The antibody Fv covered a compact patch on a glutaredoxin domain-containing protein from Betaproteobacteria, where a loop runs into a helix bearing both charged and nonpolar side chains. All structures and effects on binding described here were computed, and none was measured. Residues are numbered sequentially along each chain, not by an antibody convention.

Target: MRPLILLSVLAVALYFGWKNATPPASSLTAAATPTLEELQAVAATVRADEVVMYSTTECVYCNQAKGWLRQYGFAFTECNMSIEPRCETEFRAYGATGTPFLIVRGHQMKEGFDSEEFLTALR

Starting design: VH: QVQLKESGPGLVAPSQSLSITCTVSGFSLTKRYIHWVRQPPGKGLEWLGMMFSDGYTHYNSALKSRLSISKDNSKSQVFLKMNSLQTDDTAMYYCASVKRYSIGPMDYWGQGTSVTVSS VL: DIVMTQSPSSLAMSVGQKVTMNCKSSQSLLSSVLEKNYLAWYQQKPGQSPKLLIYFGSTRASGVPDRFIGSGSGTDFTLTISSVEAEDLADYFCQQSFYAPFTFGGGTKVEIK

Backbone model:
Amino acid sequence: MRPLILLSVLAVALYFGWKNATPPASSLTAAATPTLEELQAVAATVRADEVVMYSTTECVYCNQAKGWLRQYGFAFTECNMSIEPRCETEFRAYGATGTPFLIVRGHQMKEGFDSEEFLTALR
Amino acid sequence: QVQLKESGPGLVAPSQSLSITCTVSGFSLTKRYIHWVRQPPGKGLEWLGMMFSDGYTHYNSALKSRLSISKDNSKSQVFLKMNSLQTDDTAMYYCASVKRYSIGPMDYWGQGTSVTVSS
Amino acid sequence: DIVMTQSPSSLAMSVGQKVTMNCKSSQSLLSSVLEKNYLAWYQQKPGQSPKLLIYFGSTRASGVPDRFIGSGSGTDFTLTISSVEAEDLADYFCQQSFYAPFTFGGGTKVEIK
């Protein structure tokens, strides 16, 4: 029964560790969470045309992603498919299947918004 | 074969409401978006709003508070309602269609219906 | 709102002459995704509804004669009638479909001498 217990514990730890990790400034062994100042410095280098989010008006996860981007001052361009038929056509041309769908300096975020993936794509 | 035809009241008093019916034939309302456009006499064209093939609507923000677009799929009809008419709402009113998922053009237009708002 | 500016407001030409009219948008209409411009041209003959001539800046609609030529990209677009005919007497409008409201230019009136 060892593999089942190990897999369960590991999956739960990875899931919550990624979503809820806010390591203190003194953490030496974990992946460093960027400070507010570091995020704002990165955001100052980003043009709105480098970050495109395909969205719909009623997309809850889109609103959460926009909230995160605005909190740290990241510029972005929203292409709302509920408003703009062009956005619907472009979304389909990428072969995208869910929202939010982001293009970050050419990188396609295929699994929705993830802040680590977003920051990695900027570099 | 694709056809659109507007029918409306012709003459309307100020402060009243306008209702225009766009009757379509040769296509299903599930396969095309319907746009509304007006043209004051001797002037240019103004986009009023649209209905997506699934019934979702989007309006010109300048007119949003006064407009509604609806449809009846079984009758092949799309409806434009505009409230609180004023004399500067006098225009020819058109419905036009765009292929679903097309970024393009209003490829078929109705003949238009004239609406006069007289004080 | 994207402002669409057409010039000239009117012109008069003899049959067989070349007609050129311009449309300028206040921002780029080019999609990097599709590599196409969201710009259409319409012809409106006297007493008639508009008729589609050109879409994507340069693609002729079905049944439109070869003398109608759309060109340009980004913010600057041109409609050319290579050899104008009497039946081309009309108002010509450009329209953007990049961002709502999908605004039209003010039109160019073409008269035949």
């Amino acid at each position: 029964m060892r593999p089942l217990i190990l897999l369960s514990v590991l999956a739960v730890a990875l899931y919550f560790g990624w979503k809820n990790a806010t390591p203190p400034a003194s953490s030496l062994t974990a992946a460093a969470t960027p400070t507010l100042e570091e995020l704002q410095a990165v955001a100052a280098t980003v043009r709105a045309d480098e970050v495109v989010m395909y969205s719909t008006t009623e997309c809850v996860y889109c609103n959460q992603a926009k909230g995160w981007l605005r909190q740290y001052g990241f510029a972005f361009t929203e292409c709302n498919m509920s408003i703009e038929p062009r956005c619907e056509t472009e979304f389909r041309a990428y072969g995208a299947t869910g929202t939010p769908f982001l293009i970050v300096r050419g990188h396609q975020m295929k699994e929705g918004f993830d802040s680590e993936e977003f920051l990695t794509a900027l570099r | 074969q694709v056809q659109l035809k507007e029918s409306g009241p012709g003459l309307v008093a100020p402060s009243q409401s306008l209702s225009i019916t766009c009757t379509v034939s040769g296509f299903s309302l599930t396969k095309r978006y319907i746009h509304w456009v007006r043209q004051p006499p001797g002037k240019g064209l103004e986009w009023l709003g649209m209905m997506f093939s699934d019934g979702y609507t989007h309006y010109n923000s300048a007119l949003k508070s006064r407009l509604s677009i609806s449809k009846d799929n079984s009758k092949s009809q799309v409806f434009l309602k505009m409230n609180s008419l004023q004399t500067d709402d006098t225009a020819m009113y058109y419905c036009a269609s765009v292929k679903r998922y097309s970024i393009g053009p209003m490829d078929y237009w109705g003949q238009g219906t004239s609406v006069t708002v007289s004080s | 709102d994207i402002v669409m500016t057409q010039s000239p407001s009117s012109l008069a030409m003899s049959v067989g002459q070349k007609v050129t009219m311009n449309c300028k948008s206040s921002q780029s209409l080019l999609s990097s995704v599709l590599e196409k411009n969201y710009l259409a041209w319409y012809q409106q003959k006297p007493g008639q509804s508009p008729k589609l001539l050109i879409y994507f800046g340069s693609t002729r609609a079905s049944g439109v004669p070869d003398r109608f030529i759309g060109s340009g990209s980004g913010t600057d677009f041109t409609l050319t009638i290579s050899s104008v005919e009497a039946e081309d007497l009309a108002d010509y409008f450009c329209q953007q479909s990049f961002y709502a409201p999908f605004t039209f230019g003010g039109g160019t009136k073409v008269e035949i001498k």

In the starting model, heavy-chain CDR-H2 lay against target Ser82, Ile83 and Pro85. Light-chain CDR-L3 met target Glu84 through Arg86, while CDR-L1 followed the helix to Glu90 and Tyr94.

Light-chain Ser31Lys was predicted to be deleterious. The serine had hydrogen-bonded to target Glu90, whereas the variant could not be placed on the target with confidence. Although lysine complements glutamate in charge, it may have been too long for a site where a short hydroxyl already reached.

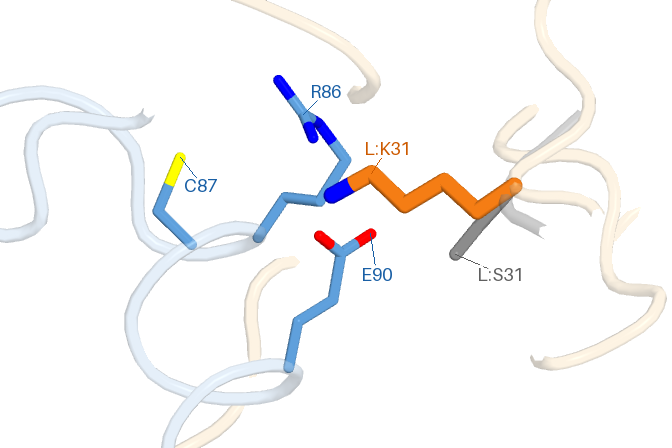
Light-chain Ser31Lys overlaid on the earlier pose near target Arg86 and Glu90, with the old side chain gray, the new one orange and target residues blue. In every panel, a dashed line is a polar contact in that particular model; a bond that most other predictions lack is treated as absent in the text.

Heavy-chain Phe52Arg was predicted to be beneficial and became the running best. Phenylalanine had rested against target Ser82, Ile83 and Pro85. Arginine still touched Ser82 and added hydrogen bonds to the backbone of target Met81 and Ser82, suggesting that the loop's carbonyls suited a guanidinium better than a nonpolar ring. The gain came despite the loss of hydrogen bonds from heavy-chain Tyr33 to target Glu88 and from the heavy-chain Tyr101 backbone to target Thr89.

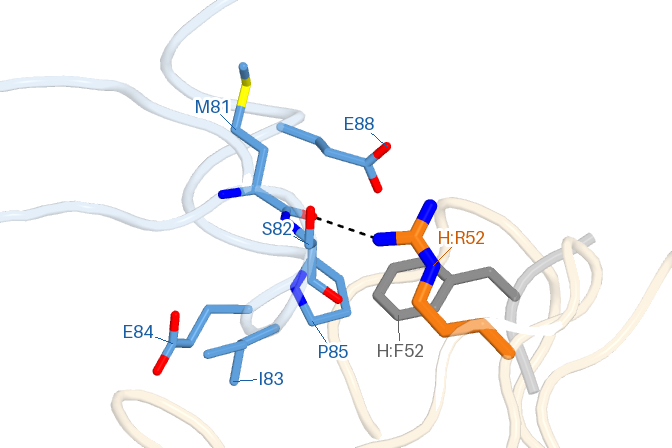
Heavy-chain Phe52Arg beside target Met81 through Pro85.

A strongly deleterious effect was predicted for light-chain Leu34His. Leucine had lain against Thr89 and Glu90 on the target helix, and histidine left no reliable model of the complex. A rigid, polar ring was probably a poor substitute for aliphatic packing there.

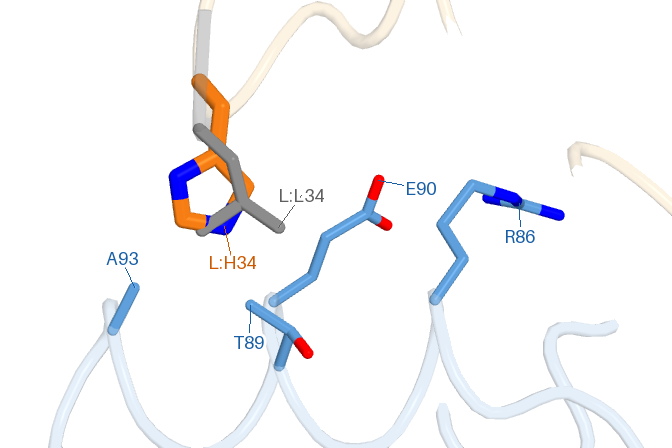
Light-chain Leu34His near target Thr89, Glu90 and Ala93.

Heavy-chain Tyr101Gly together with light-chain Ser31Asn was predicted to be highly deleterious. The tyrosine had only grazed target Glu88, while the serine had hydrogen-bonded to target Glu90. The variant's placement was uncertain, and either a more flexible CDR-H3 or a disturbed hydrogen bond could have been responsible.

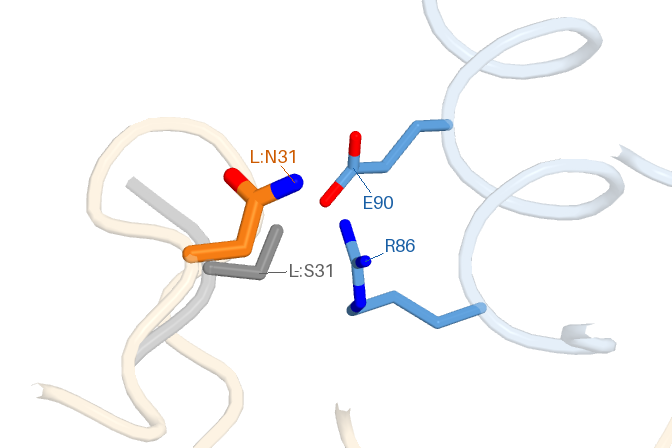
Light-chain Ser31Asn superimposed on the earlier pose, with target Arg86 and Glu90.

Light-chain Val33Ile was predicted to be neutral and was not retained. Isoleucine preserved valine's contacts with target Glu90 and Tyr94 and also reached Ala93. This part of the helix apparently had room for another methylene but did not reward it.

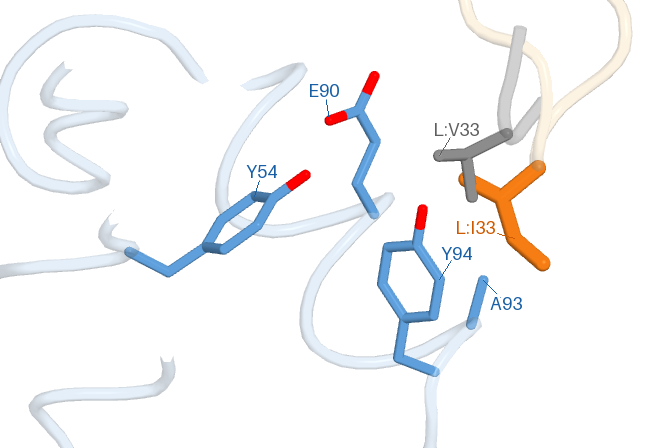
Light-chain Val33Ile with target Glu90, Ala93 and Tyr94.

Combining light-chain Tyr99Lys and Phe102Tyr was predicted to be beneficial, and both mutations entered the running best. Lys99 only brushed target Glu84, against which the tyrosine had packed. Tyr102 kept phenylalanine's contact with that glutamate and added a hydrogen bond, as a phenolic hydroxyl readily does with a carboxylate. Heavy-chain Arg52 also gained a hydrogen bond to the backbone of target Ile83. The hydroxyl was a plausible source of the benefit, although neither mutation was introduced alone.

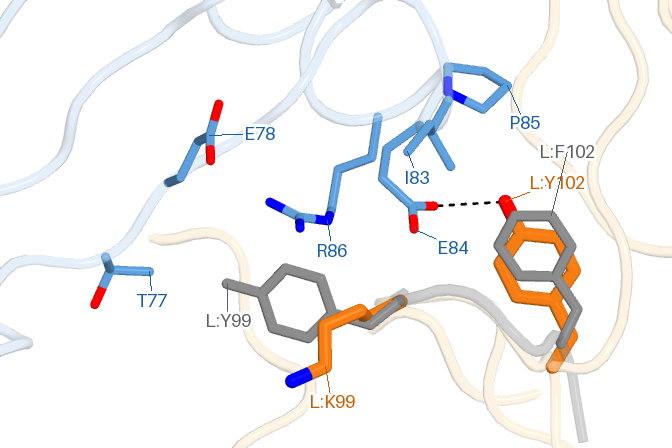
Light-chain Phe102Tyr and Tyr99Lys around target Ile83, Glu84, Pro85 and Arg86.

For heavy-chain His58Arg, the prediction was strongly deleterious. Arginine maintained histidine's packing on target Ile83 and formed a salt bridge with Glu84. However, heavy-chain Arg52 lost its bond to the Ile83 backbone, and light-chain Leu34 no longer touched target Glu90. The new ion pair may have shifted the Fv at a cost that additional packing elsewhere did not repay.

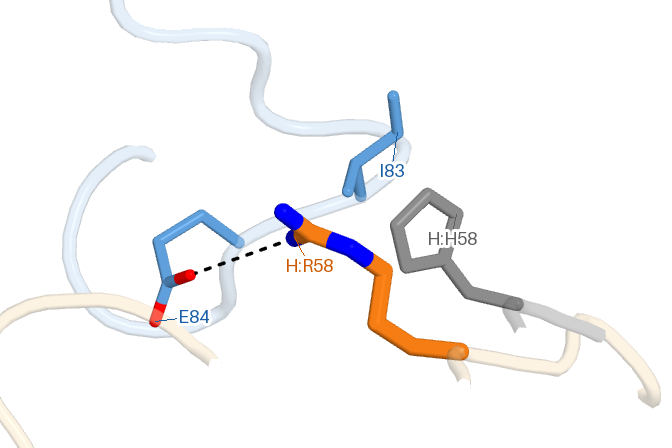
Heavy-chain His58Arg beside target Ile83 and Glu84.

Light-chain Tyr38Trp with Tyr102Ile was predicted to be deleterious. Tryptophan lay against target Arg86 as tyrosine had, but isoleucine made no persistent contact, forfeiting both the packing and the hydrogen bond at target Glu84. Heavy-chain Arg52 and Tyr56 also lost their contacts with target Ile83. These losses pointed to light-chain position 102, without excluding a cost from the larger ring at 38.

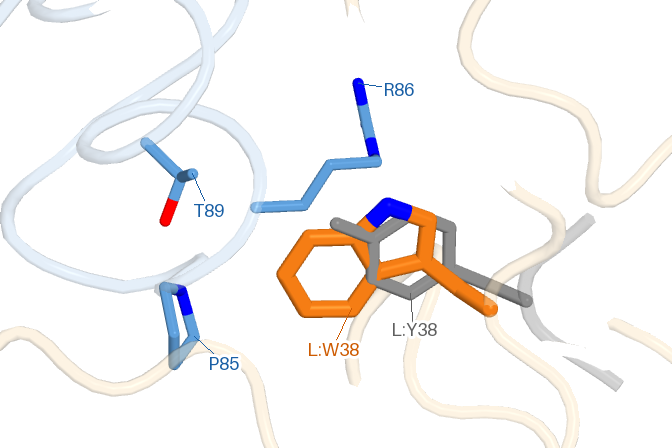
Light-chain Tyr38Trp near target Pro85, Arg86 and Thr89.

The light-chain pair Phe98Leu and Tyr102Phe was predicted to be severely deleterious. Phe98 had packed against target Arg86 and bonded to it through its own backbone, while Tyr102 had engaged target Glu84. No dependable pose emerged for the variant. Because earlier designs had accommodated Phe102, losing the aromatic face beside the arginine may have contributed, though its share could not be separated.

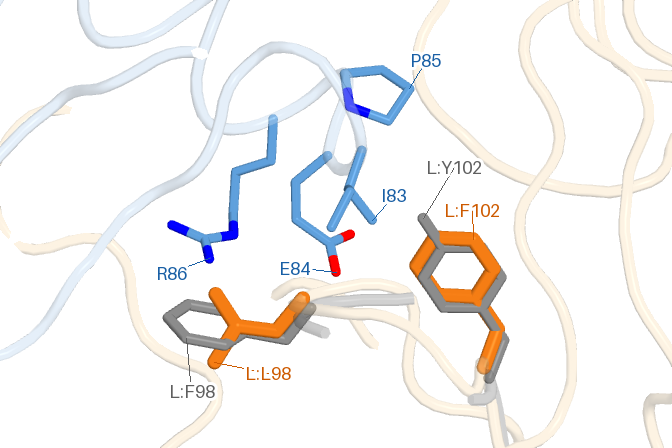
Light-chain Phe98Leu and Tyr102Phe laid onto the earlier pose, with target Ile83 through Arg86.

Light-chain Leu34Ala plus Tyr38Phe was likewise predicted to be strongly deleterious. The original side chains had covered target Thr89, Glu90 and Arg86, and the variant had no well-defined position on the target. Alanine would shorten the leucine's reach and phenylalanine would remove a hydroxyl, either of which could have loosened the fit of CDR-L1.

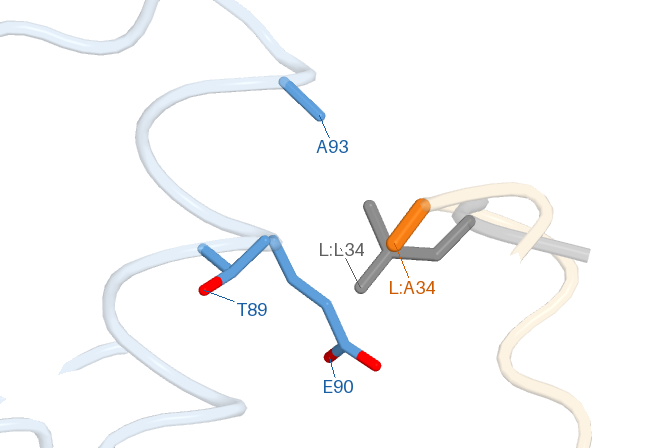
Light-chain Leu34Ala facing target Thr89, Glu90 and Ala93.

Light-chain Tyr102Glu carried a large deleterious effect in the prediction. The tyrosine's packing and hydrogen bond with target Glu84 gave way to no sustained contact, consistent with repulsion between carboxylates. The bond from heavy-chain Arg52 to the target Ile83 backbone disappeared as well.

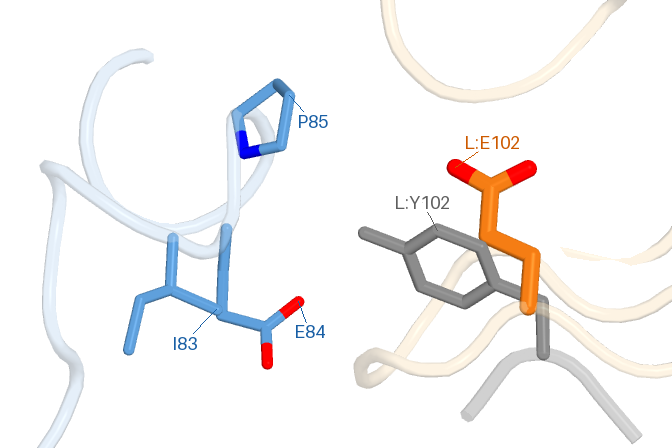
Light-chain Tyr102Glu near target Ile83, Glu84 and Pro85.

Light-chain Tyr102Lys was also predicted to be highly deleterious. Lysine replaced the tyrosine's contacts with a salt bridge to target Glu84, yet heavy-chain Arg52 again lost its bond to the target Ile83 backbone. Since both charges fared poorly, this position appeared to favor a neutral ring able to pack against the glutamate and donate a hydrogen bond.

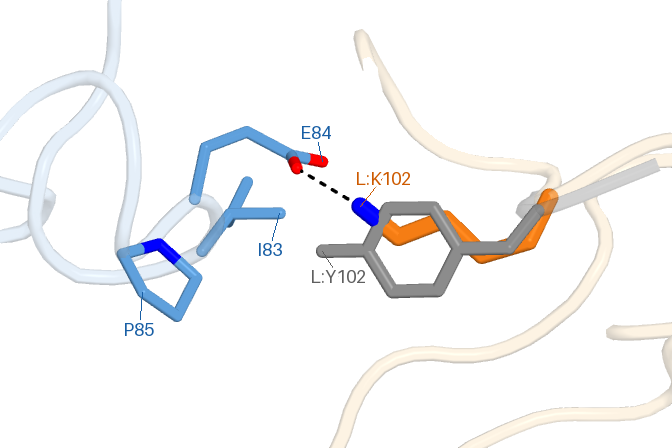
Light-chain Tyr102Lys near target Ile83, Glu84 and Pro85.

Heavy-chain Tyr56Ser combined with light-chain Val33Trp was predicted to be strongly deleterious. The tyrosine had covered target Ser82 and Ile83, and the valine had touched target Glu90 and Tyr94. The variant could not be positioned reliably. Lost packing on the loop, crowding at the helix, or both might have accounted for this.

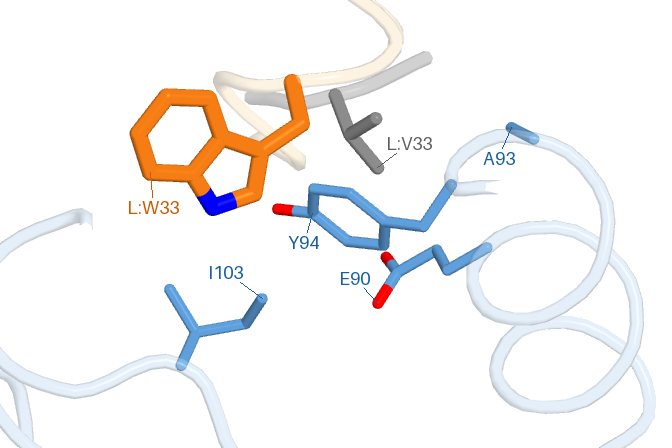
Light-chain Val33Trp overlaid on the earlier pose near target Glu90, Ala93 and Tyr94.

Heavy-chain Tyr101Glu was predicted to be beneficial and was adopted into the running best. Neither the tyrosine, by this stage, nor the glutamate made a lasting contact with the target, so the contacts did not explain the gain.

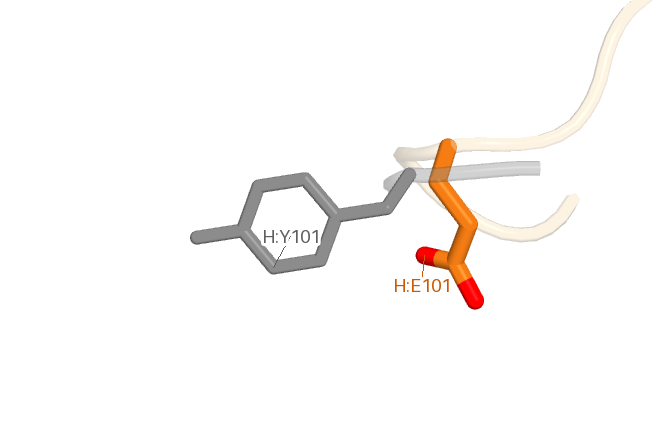
Heavy-chain Tyr101Glu, with no target residue close enough to be drawn.

The best design overall thus carried heavy-chain Phe52Arg and Tyr101Glu with light-chain Tyr99Lys and Phe102Tyr. It was predicted to be a large improvement on the start, with an interface modelled at moderate confidence.

Final design: VH: QVQLKESGPGLVAPSQSLSITCTVSGFSLTKRYIHWVRQPPGKGLEWLGMMRSDGYTHYNSALKSRLSISKDNSKSQVFLKMNSLQTDDTAMYYCASVKRESIGPMDYWGQGTSVTVSS VL: DIVMTQSPSSLAMSVGQKVTMNCKSSQSLLSSVLEKNYLAWYQQKPGQSPKLLIYFGSTRASGVPDRFIGSGSGTDFTLTISSVEAEDLADYFCQQSFKAPYTFGGGTKVEIK

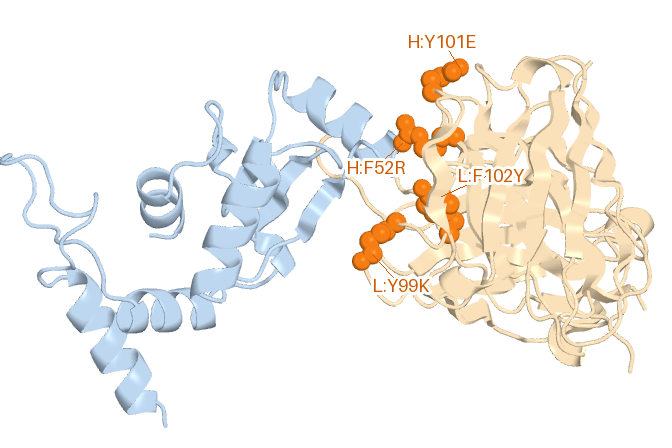
The final complex, with the target pale blue, the binder pale orange and side chains that differ from the start as orange spheres.

On the target loop, the predictions favored hydrogen-bond donors supported by packing. Heavy-chain Arg52 bonded to the backbone of target Met81 through Ile83, with heavy-chain Met50, Tyr56 and His58 gathered around Ile83. Target Glu84 was best served by tyrosine at light-chain 102, alongside the backbone of light-chain Ala100. On the helix, the favored design kept aromatic light-chain Tyr38 and Phe98 against target Arg86, a small hydroxyl at light-chain 31 for target Glu90, and medium-sized aliphatic side chains at light-chain 33 and 34, although several of these preferences rested only on paired mutations. Glutamate was favored over tyrosine at heavy-chain 101, without direct contact. The predictions argued against histidine at light-chain 34, either charge at light-chain 102, and long cations at light-chain 31 or heavy-chain 58: a salt bridge to this patch did not compensate for disturbing the existing fit.